# Side-chain changes in a minibinder directed at a Sarcina CoA-binding protein

The site on this CoA-binding protein from Sarcina posed a mixed chemical problem. Nonpolar surfaces from proline, tyrosine, valine and leucine lay beside basic side chains and loops with exposed peptide groups. A binder had to cover the nonpolar parts while compensating any polar groups that it cut off from water.

Target sequence: MNITDVLRQEKNWVIIGDTSNPEKYANKIYNEFKRLGYNIISINPYDKDCKFKNLSNIPKEITAIDFCVNVTKGLDILKQYKNENIKYLLAQPGARSLQLEQYCIENNILYLEDCALVQLKNL

Starting binder, 93 residues: NKEEELLIKLQAAADNGAGDPDNEEGIKEFFSLVAESSSSKADEIAIKYFREEYLKPSEESSDEELKRKIVEYLKSKGFNKSAEVLKKRFGVN

Predicted complex (target, then binder):
């Protein structure tokens, strides 16, 4: 199953990254998901006012993570709460590691390495 | 086009700290993206990023000196393919 299939199938996403800073690619990814009609929410460790701090209490329909944050910080967030509704993780450029991939394997999450902006543009 | 996609990937990688001095897992990815791009924009991104993350605030280096430092850094890390591509592109010895 490739990223194109996942993007066509899954419409309910959480992005982990600095989505409130218009200079960051996490913000551009968030806006592109919104423009295309996806249900996307944010976990932004750089925004103290962000509604969601980790995977606890996020809407239960969320099944996919766009991982666009420093890997160490992002892994700390993922490990705070195991959300069994999460089935997919898309790791953005620079947000990839063997430890992140192993975490996904251990939690039955399909780990994909790609670029969300590129793939969303090509749908 | 492919060059636009490479620049998107490069900027995303930089945002996520791939090229940071203490991010050993990401350094190879970051400079591989720089080397894969044929754009002067990728060179500008790499030079700016290297200046911001690798130099002390008080250290002054010209872009030409930074190009040499980048190639020397890549060789020191064993990233020989990227080092050779950028050595030729930057015109350094």
């Amino acid at each position: 199953m490739n990223i194109t299939d996942v993007l066509r199938q899954e419409k309910n996403w959480v992005i982990i990254g600095d989505t409130s800073n218009p200079e960051k690619y996490a913000n551009k990814i968030y806006n592109e998901f919104k423009r295309l009609g996806y249900n996307i929410i944010s976990i932004n460790p750089y925004d103290k006012d962000c509604k969601f701090k980790n995977l606890s209490n996020i809407p239960k329909e969320i099944t996919a993570i766009d991982f666009c944050v420093n890997v160490t910080k992002g892994l700390d967030i993922l490990k705070q709460y195991k959300n069994e509704n999460i089935k997919y993780l898309l790791a953005q450029p620079g947000a990839r590691s063997l430890q992140l991939e192993q975490y996904c394997i251990e939690n039955n999450i399909l780990y994909l390495e790609d670029c969300a902006l590129v793939q969303l543009k090509n749908l | 086009n492919k060059e636009e996609e490479l620049l998107i990937k490069l900027q995303a990688a930089a945002d996520n700290g791939a090229g940071d001095p203490d991010n050993e897992e990401g350094i190879k990815e970051f400079f591989s993206l720089v080397a894969e791009s044929s754009s002067s924009k990728a060179d500008e991104i790499a030079i700016k990023y290297f200046r911001e993350e690798y130099l002390k605030p008080s250290e002054e280096s010209s872009d030409e000196e930074l190009k040499r430092k980048i190639v020397e850094y890549l060789k020191s890390k064993g990233f020989n393919k990227s080092a050779e591509v950028l050595k030729k592109r930057f015109g350094v010895n």

In the starting model, binder helix 1 lay along the site. Its Glu5 touched target Val118, Ile8 met Tyr25, Leu117 and Val118, and binder Lys9, Ala12 and Ala13 gathered around target Pro93. Binder Asp15 and Asn16 formed hydrogen bonds to the target backbone, while Glu25 and Glu29 of helix 2 reached target Ser97 and Arg96, respectively.

All structures and outcomes described here were computed, and none was measured in an experiment. Each step was made from, and compared with, the best design up to that point, called the incumbent.

Step 1. Of the incumbent and the A14G variant, neither was predicted to be the better binder. Position 14 in binder helix 1 had no stable target contact with or without its methyl group. Binder Asn23 gained a hydrogen bond to the backbone of target Gly94, but this brought no evident advantage, and Ala14 was retained.

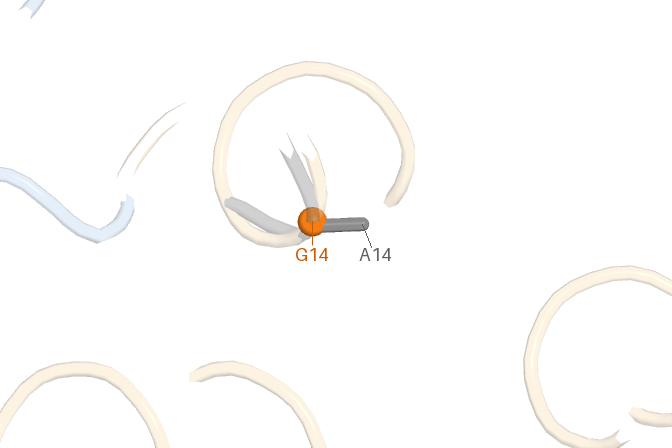
The A14G change, with no target residue near enough to draw; close-ups show old side chains in gray, new ones in orange and target residues in blue. Throughout, dashed lines are the polar contacts of just the one model drawn; only those that persist from model to model count as bonds in the text.

Step 2. The E29M variant was predicted to lose affinity for the target. From binder helix 2, Glu29 had rested against target Pro93, hydrogen-bonded to the Gly94 backbone and formed a salt bridge with Arg96. Methionine only grazed Gly94. It offered similar length without a carboxylate, so the missing polar interactions probably explained the loss, and the change was dropped.

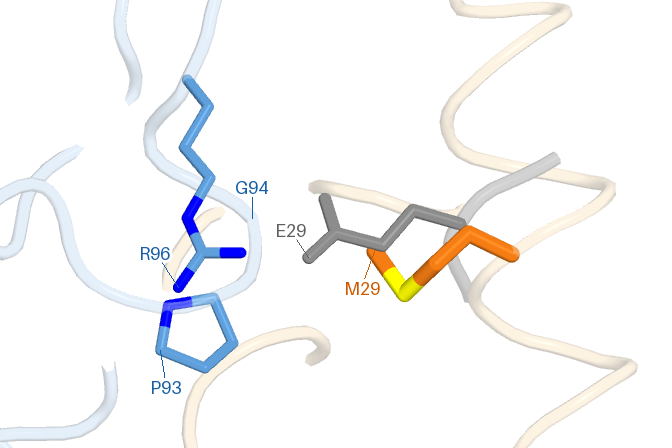
The E29M change, with target Pro93, Gly94 and Arg96.

Step 3. With E29R, the binder was expected to bind the target less well. Arginine kept none of the glutamate's contacts and found no lasting replacements. Its positive charge may have been repelled by target Arg96, although the result with neutral methionine suggested that removing the carboxylate was reason enough. Glu29 stayed.

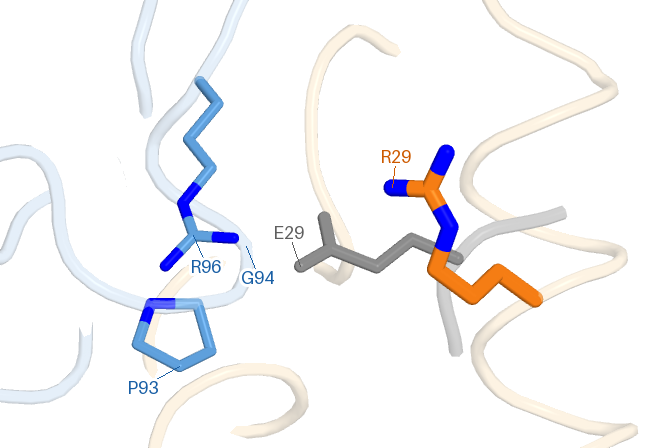
The E29R change, with target Pro93, Gly94 and Arg96.

Step 4. Per the model, D15M together with N16F greatly impaired recognition of the target. In binder helix 1, Asp15 had touched target Lys24 and hydrogen-bonded to the Tyr25 backbone. Binder Asn16 had nestled among target Cys68, Val69, Gly94 and Ala95, bonding to the backbones of Val69 and Pro93. The variant could not be placed on the target with confidence. Lost hydrogen bonds and the bulk of phenylalanine were plausible causes, but the two changes could not be judged separately, and both were discarded.

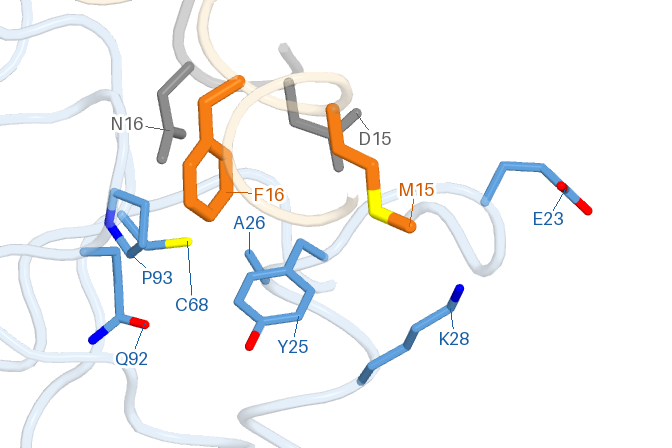
The N16F and D15M changes, with target residues including Tyr25, Cys68, Gln92 and Pro93.

Step 5. Carrying G19L, the design was predicted to be a stronger binder than the incumbent. Neither glycine nor leucine at this binder loop position made a persistent target contact, so the contacts did not explain the gain. Replacing glycine restricts backbone freedom and may have steadied the loop following helix 1. The variant became the incumbent.

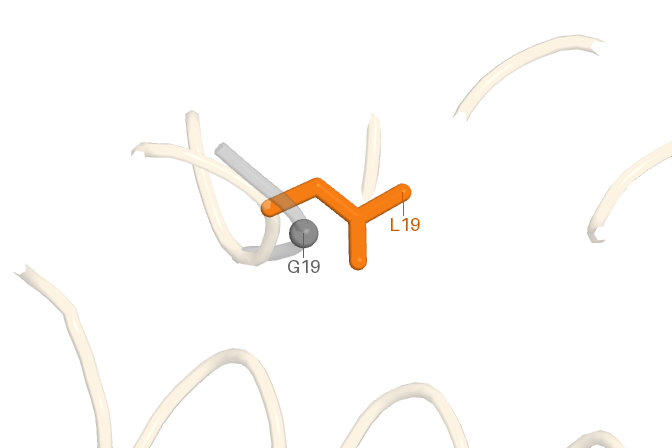
The G19L change, with no target residue near enough to draw.

Step 6. The prediction for A13V was weaker binding. In binder helix 1, Ala13 had touched target Pro93, and valine reached Gly94 as well. However, binder Glu25 lost its contact with target Ser97 and the hydrogen bond that it made to the Leu98 backbone in the incumbent, while binder Glu29 came away from Pro93. The branched side chain may have wedged helix 2 away from the target. Ala13 was kept.

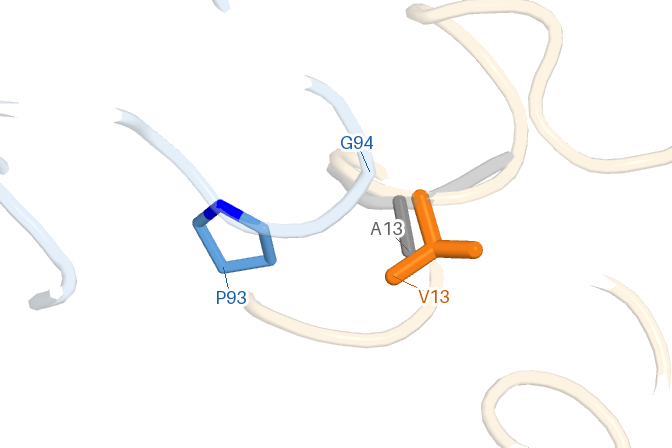
The A13V change, with target Pro93 and Gly94.

Step 7. Between the incumbent and the K9S variant, the model showed no clear preference. Lys9 in binder helix 1 had lain against target Pro93 and Cys115, whereas the shorter serine reached only Pro93. Neither the positive charge nor the Cys115 contact therefore appeared essential. The incumbent stood, with Lys9.

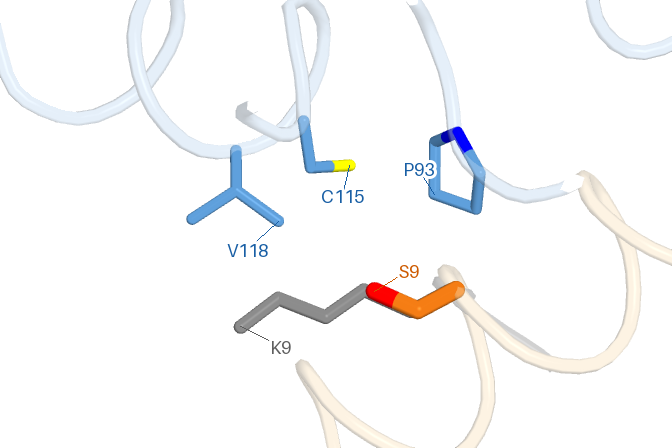
The K9S change, with target Pro93, Cys115 and Val118.

Step 8. The A12I variant was predicted to gain affinity for the target. Like alanine, isoleucine at this helix 1 position contacted target Tyr25 and Pro93, and its larger hydrocarbon side chain probably filled the space by their rings more completely. Binder Gln11 also acquired a hydrogen bond to target Tyr25. The change was carried forward alongside G19L.

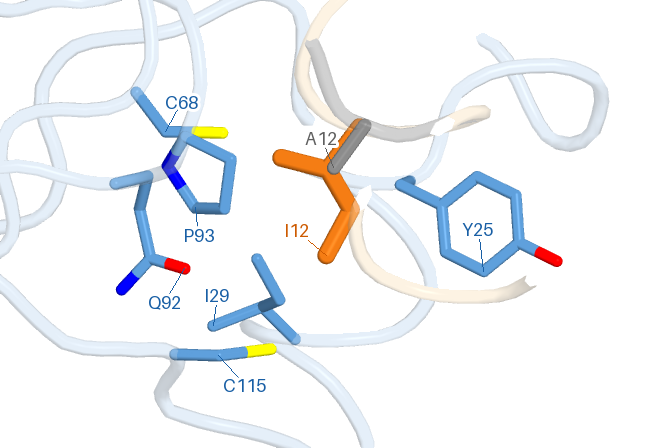
The A12I change, with target Tyr25, Ile29, Cys68, Gln92, Pro93 and Cys115.

Step 9. When K9E and A18L were made together, the binder was expected to bind far worse. Glu9 preserved the lysine's contacts with target Pro93 and Cys115, and Leu18 in the binder loop settled against target Gly94, which alanine had only brushed. Binder Glu29 lost its contact with Pro93. Either the charge reversal or the added bulk could have disturbed this region, and the step did not distinguish them. Neither was adopted.

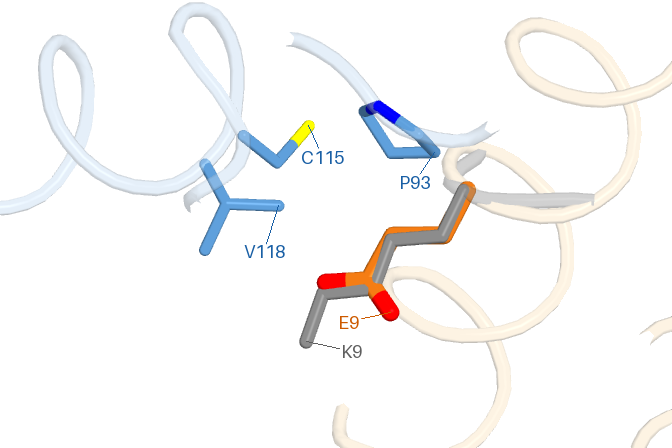
The K9E change, with target Pro93, Cys115 and Val118.

Step 10. According to the model, E4Q probably left recognition of the target intact. Neither the acid nor the amide, near the start of binder helix 1, engaged the target consistently, which fitted the indifference to charge. Glu4 remained.

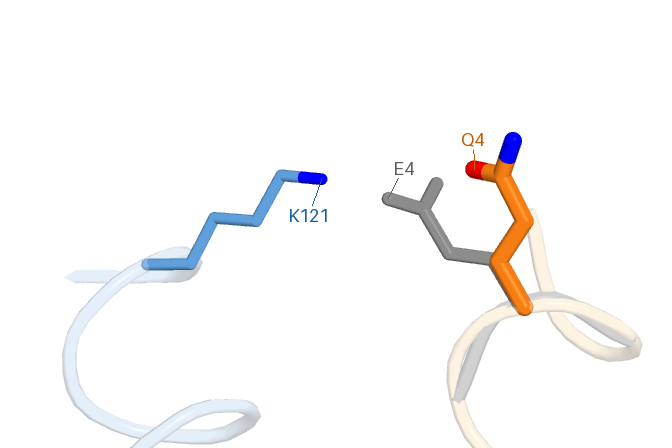
The E4Q change, with target Lys121.

Step 11. Bearing K9F, the design was modelled as a weaker binder than the incumbent. Phenylalanine kept the contact with target Pro93 but not Cys115. Although binder Ile8 picked up a contact with target Val118, helix 2 loosened: its Glu25 left target Ser97, and its Glu29 lost both the Pro93 contact and the hydrogen bond to Gly94. The rigid ring may have altered how the helices sat on the target, and the change was rejected.

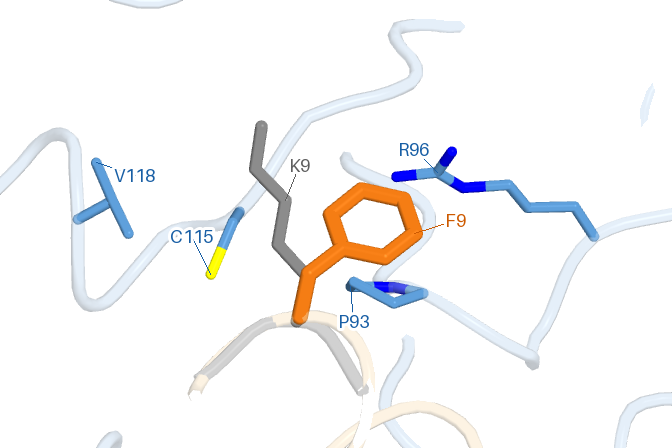
The K9F change, with target Pro93, Arg96, Cys115 and Val118.

Step 12. The expectation was that K9H would weaken binding. Histidine touched target Pro93 and Cys115 just as lysine had, so the contacts offered no explanation. Taken with the serine and phenylalanine results, this suggested that binder position 9 accommodated a small or flexible side chain more readily than a ring. Lys9 was again retained.

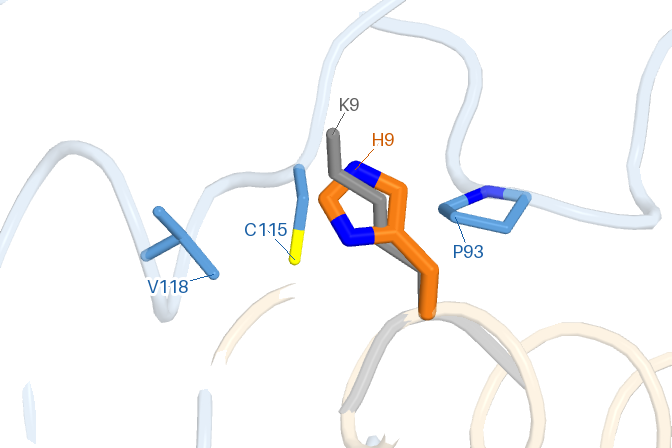
The K9H change, with target Pro93, Cys115 and Val118.

Step 13. Of the incumbent and the variant combining D15V with E25D, the incumbent was predicted to be much the better binder. Val15 touched target Tyr25 but lacked the aspartate's backbone hydrogen bond and Lys24 contact, and binder Asn16 lost its bond to target Val69. In helix 2, the shorter Asp25 only skimmed target Arg96, Ser97 and Leu98, giving up close contact with Ser97 and the bond to the Leu98 backbone. Polar attachments on both helices were thus removed, which might account for the large loss. The pair was set aside.

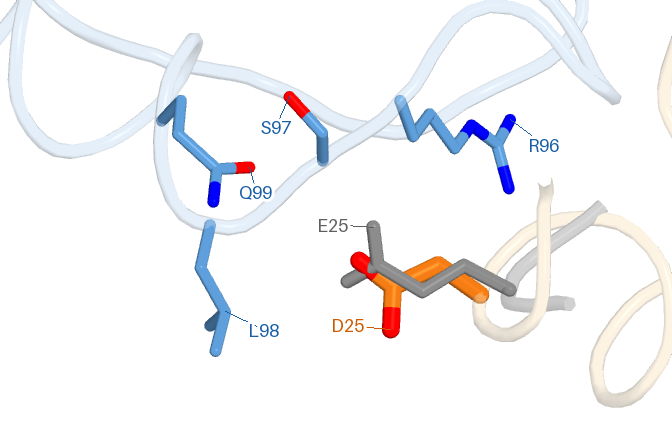
The E25D change, with target Arg96, Ser97, Leu98 and Gln99.

Step 14. The D15N variant was predicted to keep roughly the affinity of the incumbent. Asparagine reproduced both the contact with target Lys24 and the hydrogen bond to the Tyr25 backbone. Despite the neighbouring lysine, a short hydrogen-bonding side chain appeared to matter more here than a negative charge. Asp15 stayed.

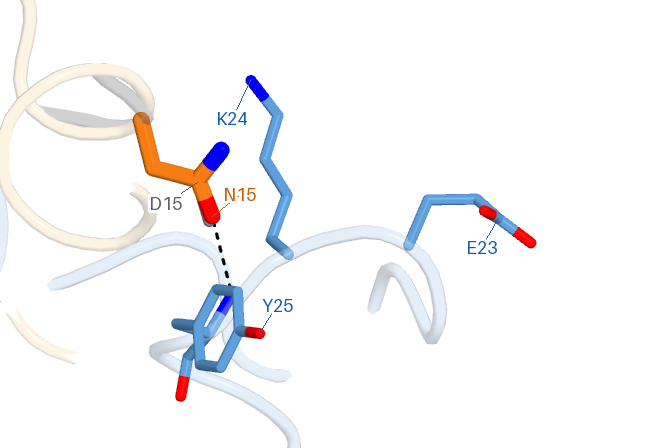
The D15N change, with target Glu23, Lys24 and Tyr25.

Step 15. With E5D, the binder was expected to bind about equally well. Aspartate in helix 1 maintained the contact with target Val118 and added a salt bridge to Lys121. Ion pairs near solvent often repay little more than the cost of displacing water, which may explain the lack of benefit. Glu5 was kept.

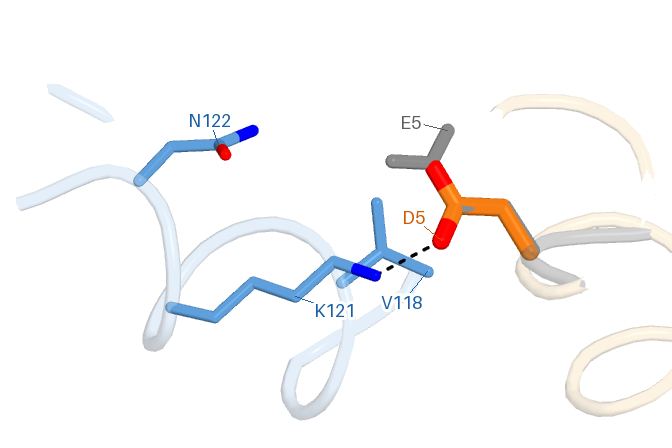
The E5D change, with target Val118, Lys121 and Asn122.

Step 16. In the model, D15V alone impaired recognition of the target. Valine again lay against target Tyr25, without the backbone hydrogen bond or the Lys24 contact, and binder Asn16 lost both its bond to and its packing against target Val69. A polar residue at position 15 thus seemed to help seat its neighbour. The loss was smaller than in step 13, implying that E25D had added to the damage there. The incumbent was unchanged.

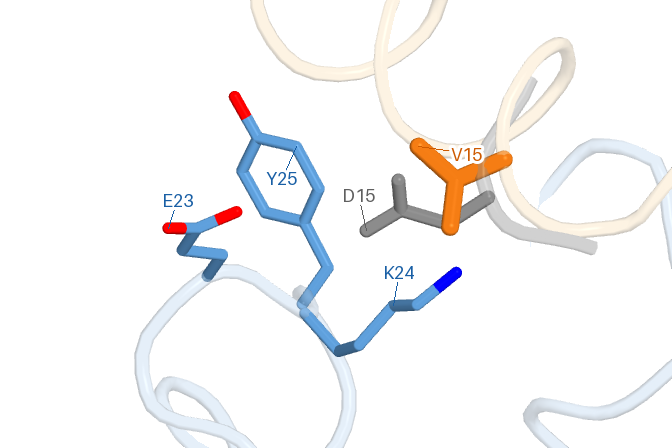
The D15V change, with target Glu23, Lys24 and Tyr25.

Step 17. Carrying L10I and Y54F, the design was predicted to be a stronger binder than the incumbent. Neither position 10 in binder helix 1 nor position 54 in helix 3 had a stable target contact before or after, and binder Gln11 lost its hydrogen bond to target Tyr25. The contacts therefore left the gain unexplained. Better packing within the binder was possible, but neither change could be credited individually. Both were carried forward.

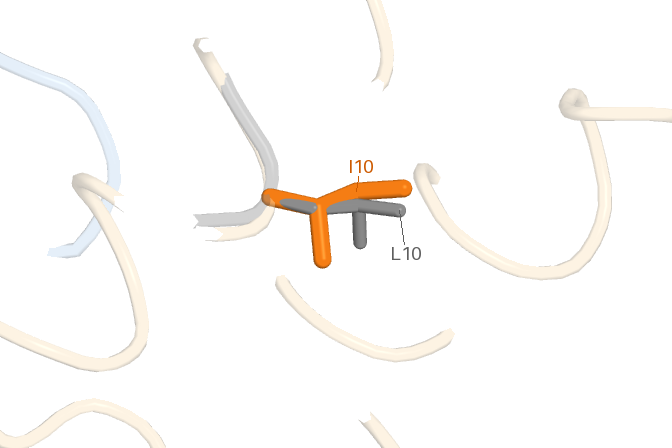
The L10I change, with no target residue near enough to draw.

Step 18. The prediction for Q11Y was essentially unchanged binding. Tyrosine in binder helix 1 rested against target Tyr25 as glutamine had, and binder Ile8 gained a contact with target Leu117. An aromatic partner for Tyr25 apparently offered no net advantage at this position, and Gln11 remained.

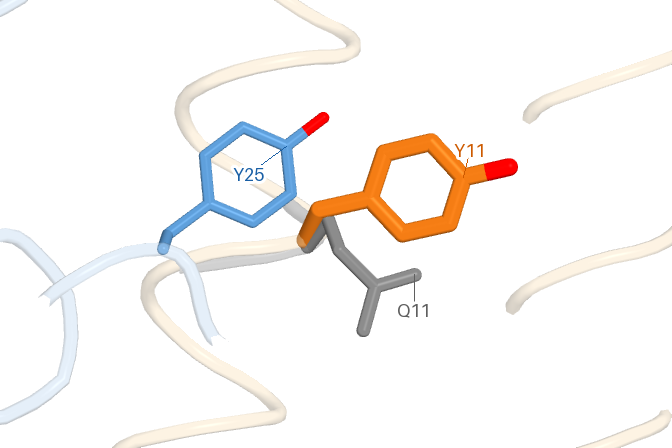
The Q11Y change, with target Tyr25.

The best design overall was that of step 17, which combined L10I, A12I, G19L and Y54F. It was predicted to be a far better binder than the starting design, and its interface was modelled with confidence.

Final binder sequence: NKEEELLIKIQIAADNGALDPDNEEGIKEFFSLVAESSSSKADEIAIKYFREEFLKPSEESSDEELKRKIVEYLKSKGFNKSAEVLKKRFGVN

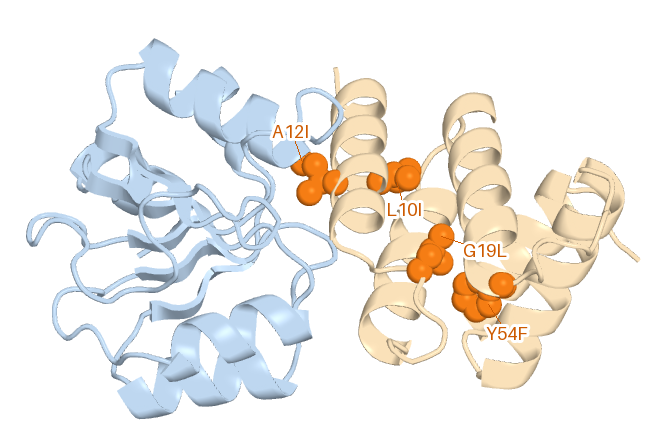
The whole final complex, with the target in pale blue, the binder in pale orange and side chains that differ from the start as orange spheres.

Overall, the predictions favored a binder that covered target Tyr25 and Pro93 with nonpolar surface and hydrogen-bonded to the surrounding backbone. On binder helix 1, this meant isoleucine at position 12, a small alanine at 13, and aspartate or asparagine at 15. Binder Asn16 bonded to the backbones of target Val69 and Pro93, although it was never changed alone, and binder Glu5, Ile8 and Gln11 supplied further packing. On helix 2, the predictions favored glutamate at position 29, to engage target Gly94 and Arg96, and probably the full reach of glutamate at 25, to meet Ser97 and Leu98. Outside the direct contacts, they favored binder Leu19 and the pairing of Ile10 with Phe54.

The predictions argued against rings at binder position 9, where lysine or serine sufficed, and against valine at 13 or 15, removal of the carboxylate at 29, and the combinations of D15M with N16F and K9E with A18L. An additional contact was not in itself a predicted gain, particularly when existing hydrogen bonds to the target backbone were lost along the way.